# Designing a minibinder for a DUF433 domain-containing protein

The target is a DUF433 domain-containing protein from Planctomycetota.

Target sequence: MTAAIIDRGRGPEIAGTRITVFDVLDYVQAGWDDKGIAVVLSLGTDQVRAAREYIENHPAEIQAGFQRIKERIGRGNPPEVQAKLAAARAKLRARLERARQNGGQGNGNAEHPG

Starting binder: SKKEIKKLILANKILRQALDELEDDDDEYFDGRASVDNGLIEVDIFSYKGDDAEEKLKDFVKKLNKNKKIVAEVEKLSDDYFNLLVDVDEDKLQ

In silico complex, binder last:
């Protein structure tokens, strides 16, 4: 079974998945090894290796595409949209707090058998 | 940590499922990114061509909320940018 990189309109992606090489690159740049990347993205190590090889062999394409993604995510939202996001986060956080009646705050171990 | 890894696995699974729900013909194209921020799963979805993405994502979030361990919300951040916020109650709700 051979891992292949194809492009179905979202840029180079791993055949048979919805995972792009940019998804893999995110973890590579965060310092993750191939085994960790494979586990988190539900990939085989041959698929992670194929994505890395594509990135190495197409540096200009990958740099341009990755920059576009980063700029899209990093662009500021209008204030009313930012307020909606902040409200949604606060709402979810409050629901989590009610559900975890026994816990500390949300950045601790969240396991809570009862 | 193992808990963070489990949340990242789930976050990426949710992203793939959301993209599958959005792409139902040849002309629809969506991209996305999954992350975990301060214990909360975030899924960002970018629509380049979808006309009904908001309704599809609201329906998808309704499906997610059927799982008693999951609390999910969707927000439209701009005309072509959606954010899903997902929390997983690992100790379950009673």
């Amino acid at each position: 079974m051979t891992a292949a990189i194809i492009d179905r309109g979202r840029g180079p992606e791993i055949a048979g998945t919805r995972i792009t090489v940019f998804d893999v690159l995110d973890y590579v740049q965060a310092g993750w090894d191939d085994k960790g990347i494979a586990v988190v993205l539900s990939l085989g190590t041959d698929q992670v290796r194929a994505a890395r090889e594509y990135i190495e062999n197409h540096p200009a394409e990958i740099q341009a595409g990755f920059q576009r993604i980063k700029e899209r995510i990093g662009r500021g939202n209008p204030p009313e949209v930012q307020a909606k996001l902040a409200a949604a986060r606060a709402k979810l956080r409050a629901r989590l707090e009610r559900a975890r009646q026994n816990g500390g705050q949300g950045n601790g171990n969240a396991e809570h058998p009862g | 940590s193992k808990k963070e890894i489990k949340k990242l696995i789930l976050a990426n699974k949710i992203l793939r499922q959301a993209l599958d729900e959005l792409e139902d013909d040849d002309d629809e194209y969506f991209d996305g990114r999954a992350s975990v921020d301060n214990g909360l799963i975030e899924v960002d979805i970018f629509s380049y061509k979808g006309d009904d993405a908001e309704e599809k994502l609201k329906d998808f979030v309704k499906k997610l909320n059927k799982n008693k361990k999951i609390v999910a919300e969707v927000e439209k951040l701009s005309d072509d940018y959606f954010n899903l916020l997902v929390d997983v109650d690992e100790d379950k709700l009673q």

All structures and outcomes here are computed predictions, untested by experiment.

## Strand 4 and the preceding loop

Q: What does D87L, on the binder's strand 4, do to the starting design?

A: Predicted binding is improved, and this variant becomes the incumbent, the best design so far. Aspartate touches only target L96, whereas leucine also reaches target L92 and R93. This largely nonpolar patch probably suits a hydrocarbon side chain better than a charge, though the binder also shifts position.

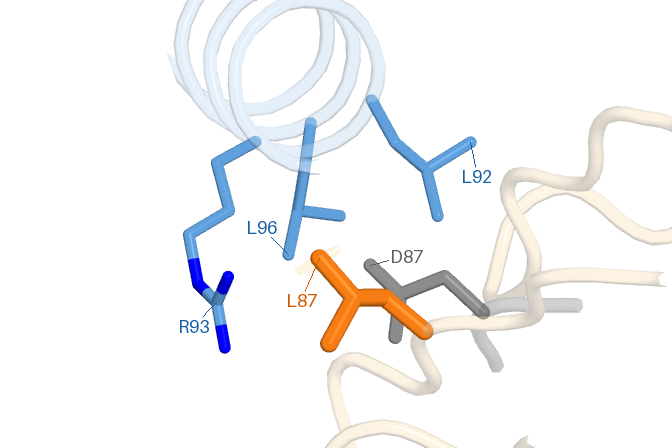
D87L beside target L92, R93 and L96, with the old side chain gray, the new one orange and target residues blue. Dashes in these pictures mark polar contacts in a single prediction; the text goes by what most predictions agree on, which may be fewer bonds.

Q: How does L85I, on the same binder strand, compare with the incumbent?

A: The predicted effect is negative, so leucine stays. Isoleucine keeps contact with target R89 but trades A88 for L92, and binder hydrogen bonds to target R95 disappear. Branching close to the backbone may fit this site poorly.

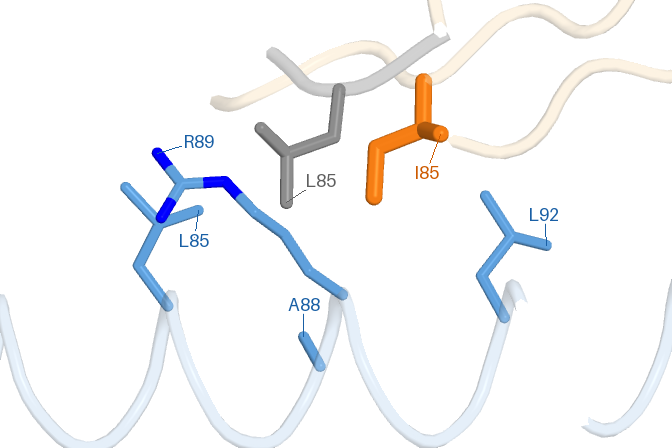
L85I with target L85, A88, R89 and L92.

Q: What follows from D80Y, in the binder loop before strand 4?

A: The variant is predicted to bind more weakly and is dropped. Aspartate makes a salt bridge and a backbone hydrogen bond with target R72, while tyrosine finds no lasting partner. Losing the charge pair is a likely cause.

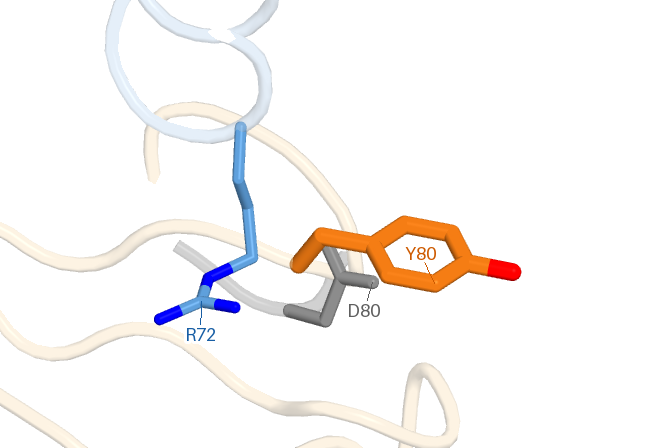
D80Y with target R72.

## Helix 1, nearby loops and the sheet

Q: How does the binder respond to L8E in helix 1?

A: Predicted binding is reduced, and L8 is retained. Glutamate preserves leucine's contacts with target W32 and V40 and even adds a hydrogen bond to Y27. That bond may not repay the cost of drawing a charge out of water against nonpolar groups.

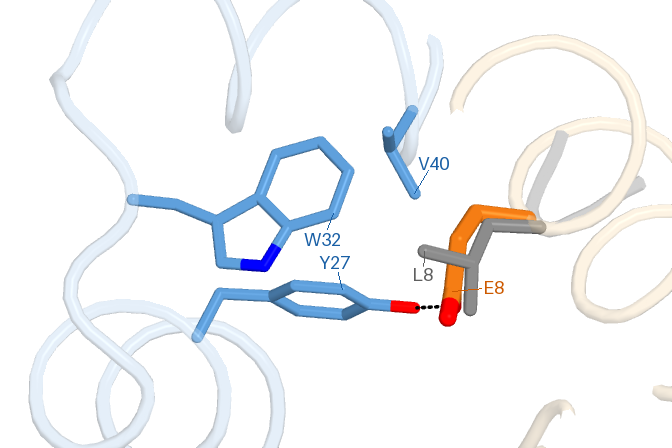
L8E with target Y27, W32 and V40.

Q: What happens with E23D and Y48P in two binder loops, plus S47N on strand 2?

A: The incumbent stands, as the predicted effect is negative. Binder E23 bridges target R10 and R18, S47 bonds through its backbone to target R72, and Y48 rests against target R10. No replacement holds a stable contact. Aspartate may be too short and proline lacks the aromatic ring, but their effects cannot be separated from that of S47N.

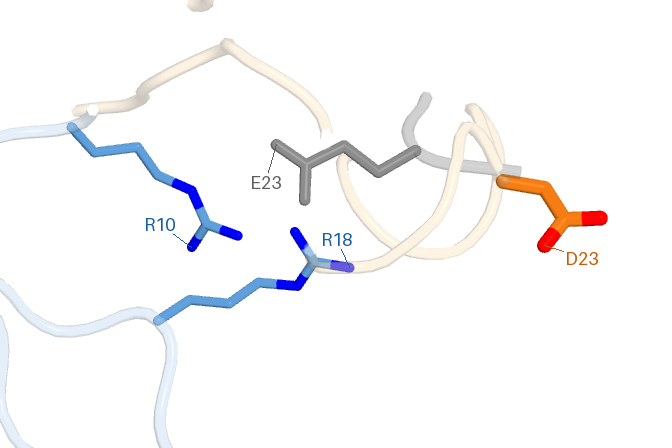
E23D with target R10 and R18.

Q: What does E75F do on the binder's strand 3?

A: Predicted binding is essentially unchanged, and the substitution is not kept. Both side chains lie against target A88, so the ring gains no new partner. Elsewhere, added packing may offset lost hydrogen bonds.

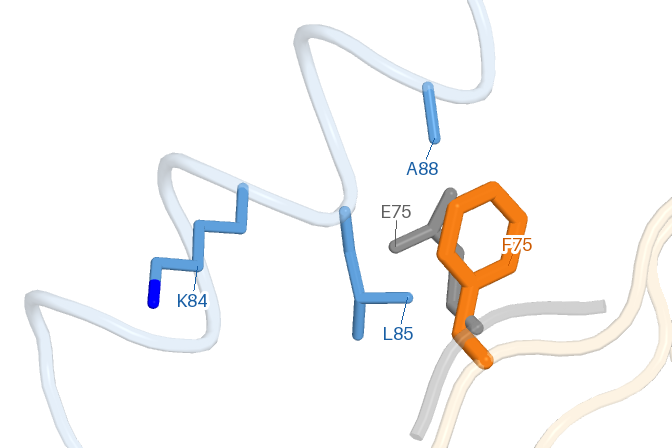
E75F with target K84, L85 and A88.

Q: How does D20S, in the binder's helix 1, fare?

A: Weaker binding is predicted, so D20 remains. Aspartate sits against target R18 and forms a salt bridge with it, whereas the small, neutral serine only grazes it. This arginine appears to need an acidic partner here.

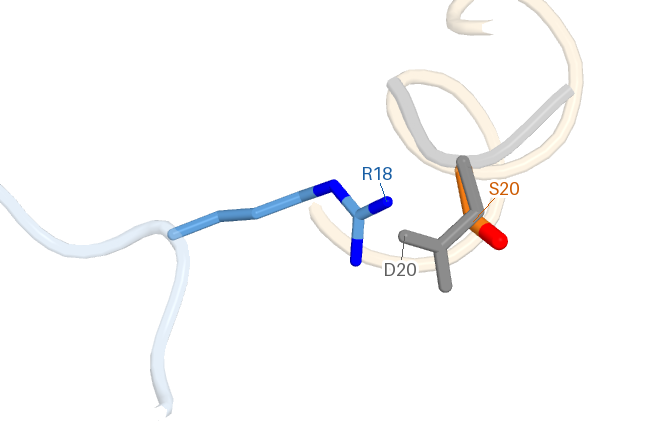
D20S with target R18.

Q: And L19I, one binder position earlier?

A: The predicted effect is about neutral, leaving the incumbent in place. Leucine and isoleucine both only brush target R10 and R18, so their different shapes probably matter little.

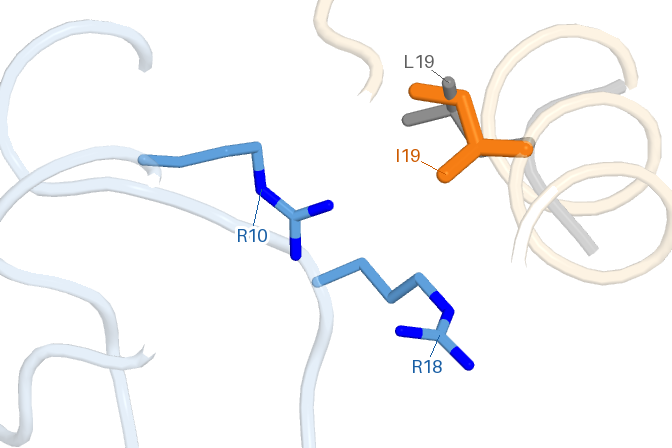
L19I with target R10 and R18.

Q: What is the effect of L8F in the same binder helix?

A: Predicted binding stays about level, and leucine is kept. Phenylalanine covers target W32 and V40 as leucine does and adds Y27, while binder N12 loses touch with target L41. Together with L8E, this suggests that nonpolar character matters more here than size.

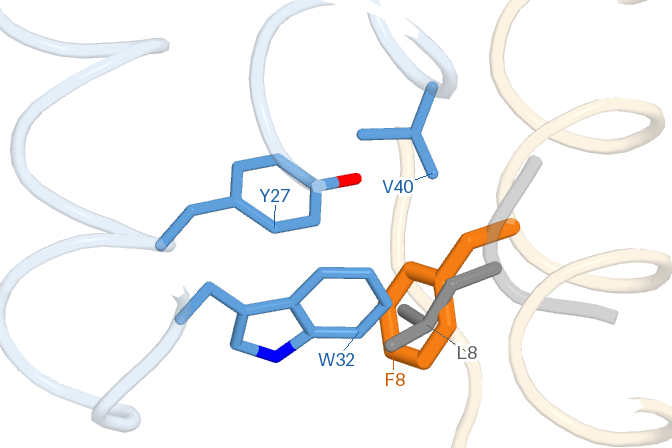
L8F with target Y27, W32 and V40.

## The helix and sheet faces

Q: What do R16N in the binder's helix 1 and N83T and L87E on strand 4 do together?

A: They reduce predicted binding and are discarded. Asparagine loses arginine's contact with target I19, while threonine still meets target L85. Glutamate at binder position 87 keeps target L96 but gives up L92 and R93, resembling the original aspartate. That fits a preference for leucine, although this variant does not isolate it.

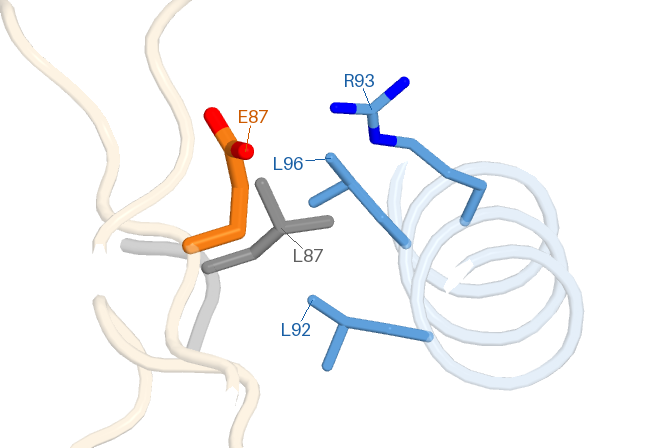
L87E with target L92, R93 and L96.

Q: What about N12Y and R16K in the binder's helix 1, with N65V in helix 2?

A: Predicted binding is greatly reduced, and none is adopted. Tyrosine lies against target Y27, V40 and L41 but lacks asparagine's hydrogen bond to Y27. Lysine scarcely reaches target I19, and valine loses a hydrogen bond to target R95. Extra packing may be a poor substitute for these polar contacts, but no single substitution can be blamed.

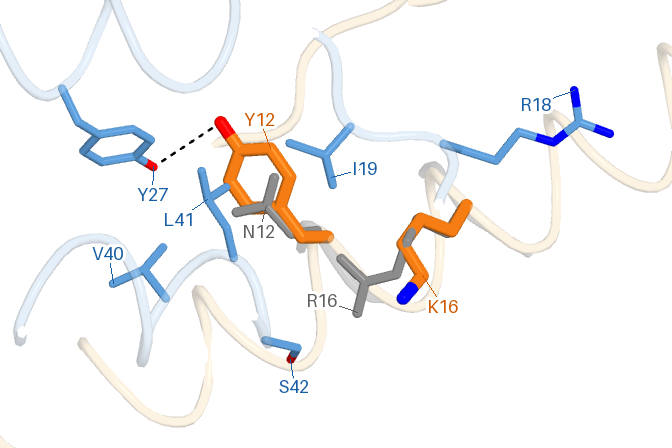
N12Y and R16K with target R18, I19, Y27, V40, L41 and S42.

Q: How does G32N, on the binder's strand 1, turn out?

A: The predicted effect is negative, so glycine stays. Either residue makes only marginal contact with target D23, which does not explain the result. Elsewhere, binder E23 loses its salt bridge to target R10, so the effect may be indirect.

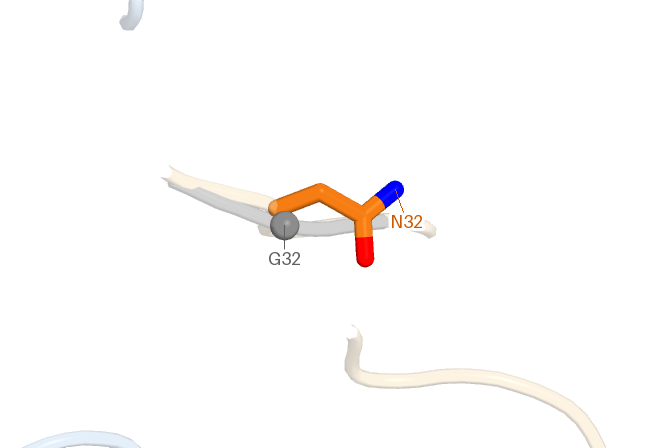
G32N, with no target residue near enough to be drawn.

Q: What comes of N12I in the binder's helix 1, L87W on strand 4 and L93V near the C-terminus?

A: The variant is predicted to bind far more weakly and is set aside. It cannot be placed reliably on the target, so its contacts are unknown. Isoleucine cannot make asparagine's hydrogen bond to target Y27, and tryptophan may be too bulky beside target L92, R93 and L96. Both explanations are conjecture. Binder L93 has no persistent contact to lose.

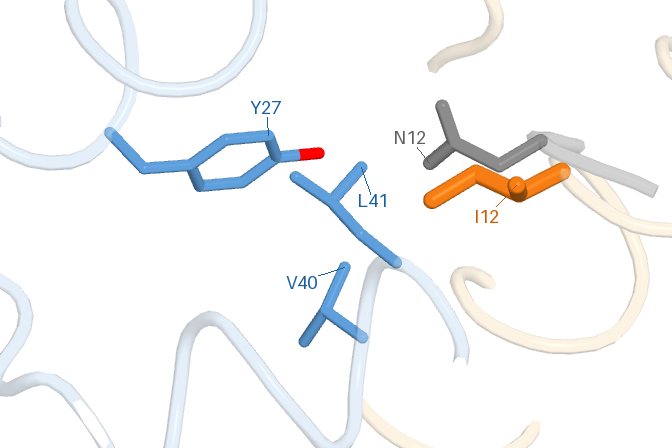
N12I with target Y27, V40 and L41.

Q: What does I9K do in the binder's helix 1?

A: The variant is predicted to bind more tightly and becomes the incumbent, carrying D87L with it. Lysine contacts target V39 and V40 just as isoleucine does, presumably through its hydrocarbon stem. Binder N12 and R16 gain hydrogen bonds to the backbone of target V40 and L41, respectively, so the benefit may come from how the helix settles.

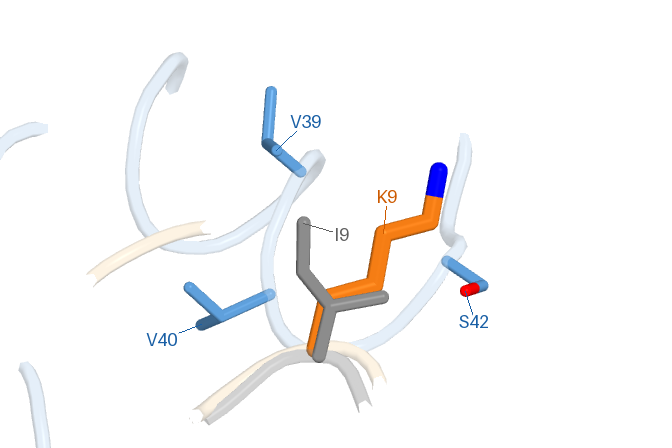
I9K with target V39, V40 and S42.

Q: How does the binder fare with R16F in helix 1, F30Y in a loop and E75T on strand 3?

A: Predicted binding is improved, and all three enter the incumbent. Phenylalanine gives up arginine's hydrogen bonds to target L41 and S42, but keeps R18 and I19 and adds D23. Binder position 30 loses a backbone bond to target R10, and position 75 loses a salt bridge to target K84. The binder shifts, and its E23, Y29 and D31 gain polar contacts with target R18, G9 and R72, respectively. Removing a positive charge beside target R18 may help, but credit belongs to the set.

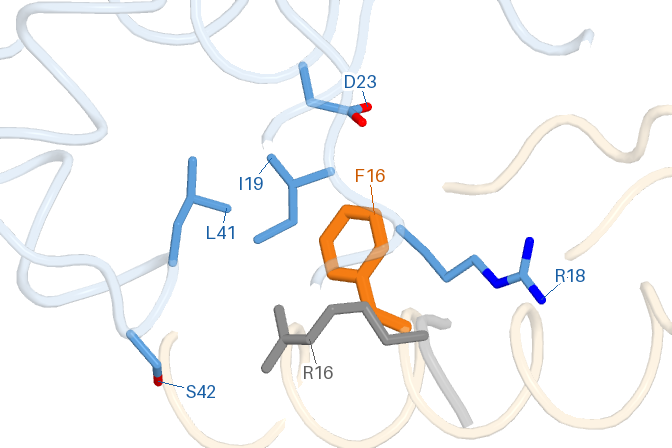
R16F with target R18, I19, D23, L41 and S42.

## The sheet and its adjoining contacts

Q: What is the result of Y48E, in the binder loop after strand 2?

A: Predicted binding falls sharply, so tyrosine stays. In the incumbent it lies against target R72 and R75, whereas glutamate forms a salt bridge with R72 alone. Contacts made by binder F16 and E23 are also disturbed. A broad ring apparently serves these arginines better than one charge pair.

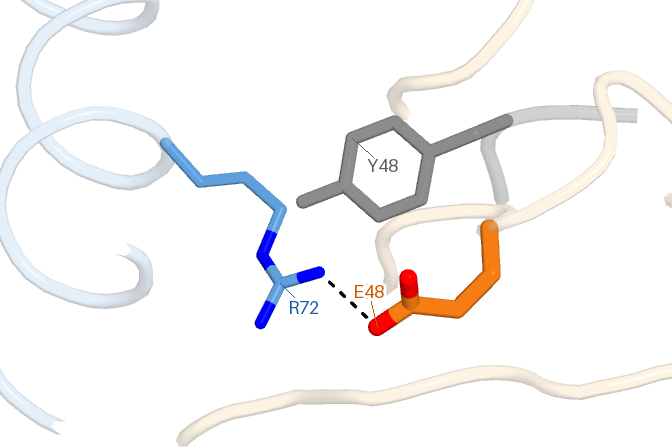
Y48E with target R72, the old binder laid onto the new pose.

Q: What does L85V do on the binder's strand 4?

A: The predicted effect is strongly negative, and the incumbent holds. Leucine now spans target A88, R89 and L92, but the shorter valine reaches only L92. Isoleucine also loses A88, suggesting that leucine's more distant branch point is what fits.

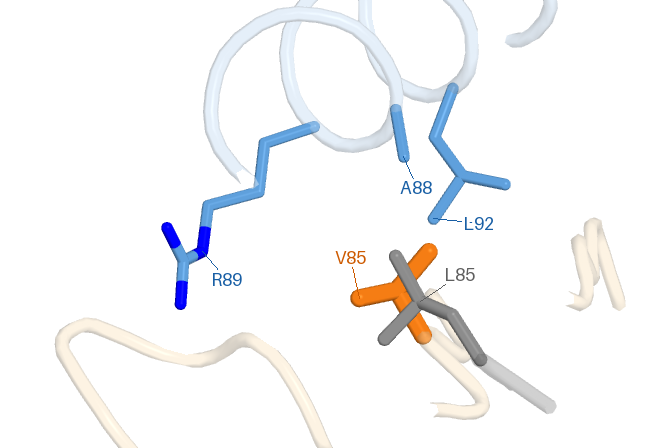
L85V with target A88, R89 and L92.

Q: What happens with F16Q in the binder's helix 1, R33S on strand 1 and E73R on strand 3?

A: Much weaker binding is predicted, and the variant is rejected. No dependable bound arrangement emerges. Binder E73 pairs with target K91 and R95, which arginine would probably repel, and glutamine removes the ring beside target R18 and I19. Serine removes a positive charge near target R89, which might help, but the effects are inseparable.

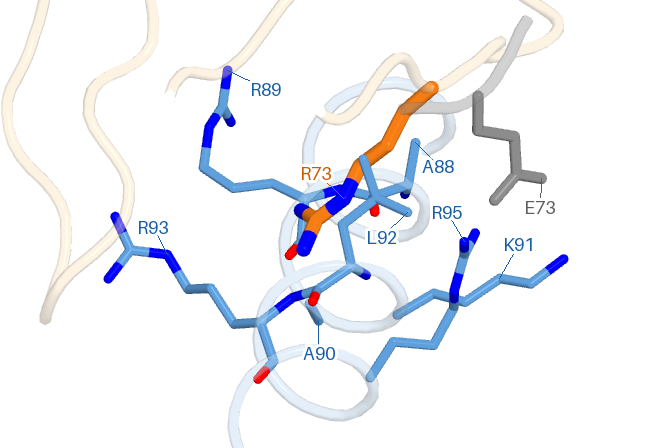
E73R with target residues A88 through R93 and R95, the variant laid onto the earlier design's pose.

## What the target wants from a binder

The best design overall carries I9K, R16F, F30Y, E75T and D87L. It is predicted to bind far more tightly than the start, with a confidently modelled interface.

Final binder: SKKEIKKLKLANKILFQALDELEDDDDEYYDGRASVDNGLIEVDIFSYKGDDAEEKLKDFVKKLNKNKKIVAEVTKLSDDYFNLLVLVDEDKLQ

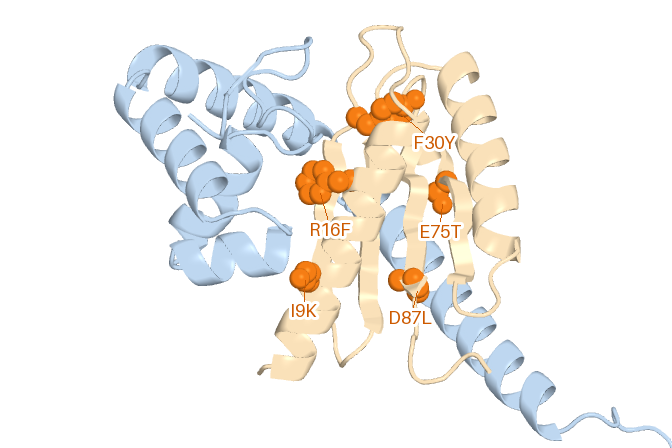
The whole final complex, with the target pale blue, the binder pale orange and side chains that differ from the start as orange spheres.

On the binder's sheet, the predictions favor leucine at 85 and 87, against the target stretch from A88 to R93. Beside the sheet, they favor tyrosine at 48 against target R72 and R75.

On the binder's helix 1, they favor leucine or phenylalanine at 8, facing target W32 and V40, and lysine over isoleucine at 9. Hydrogen-bonding N12 and aromatic F16 also appear useful, although they are changed only in combinations.

The target's many basic residues generally suit acidic partners. Binder D20 pairs with target R18 and, with less direct evidence of benefit, binder E23 with target R10 and R18, and binder E73 with target K91 and R95. The predictions also favor keeping binder D80 and G32.

They argue against acids at binder positions 8, 48 and 87, against isoleucine or valine at 85, and against assuming that an added hydrogen bond or salt bridge makes up for a poorer fit.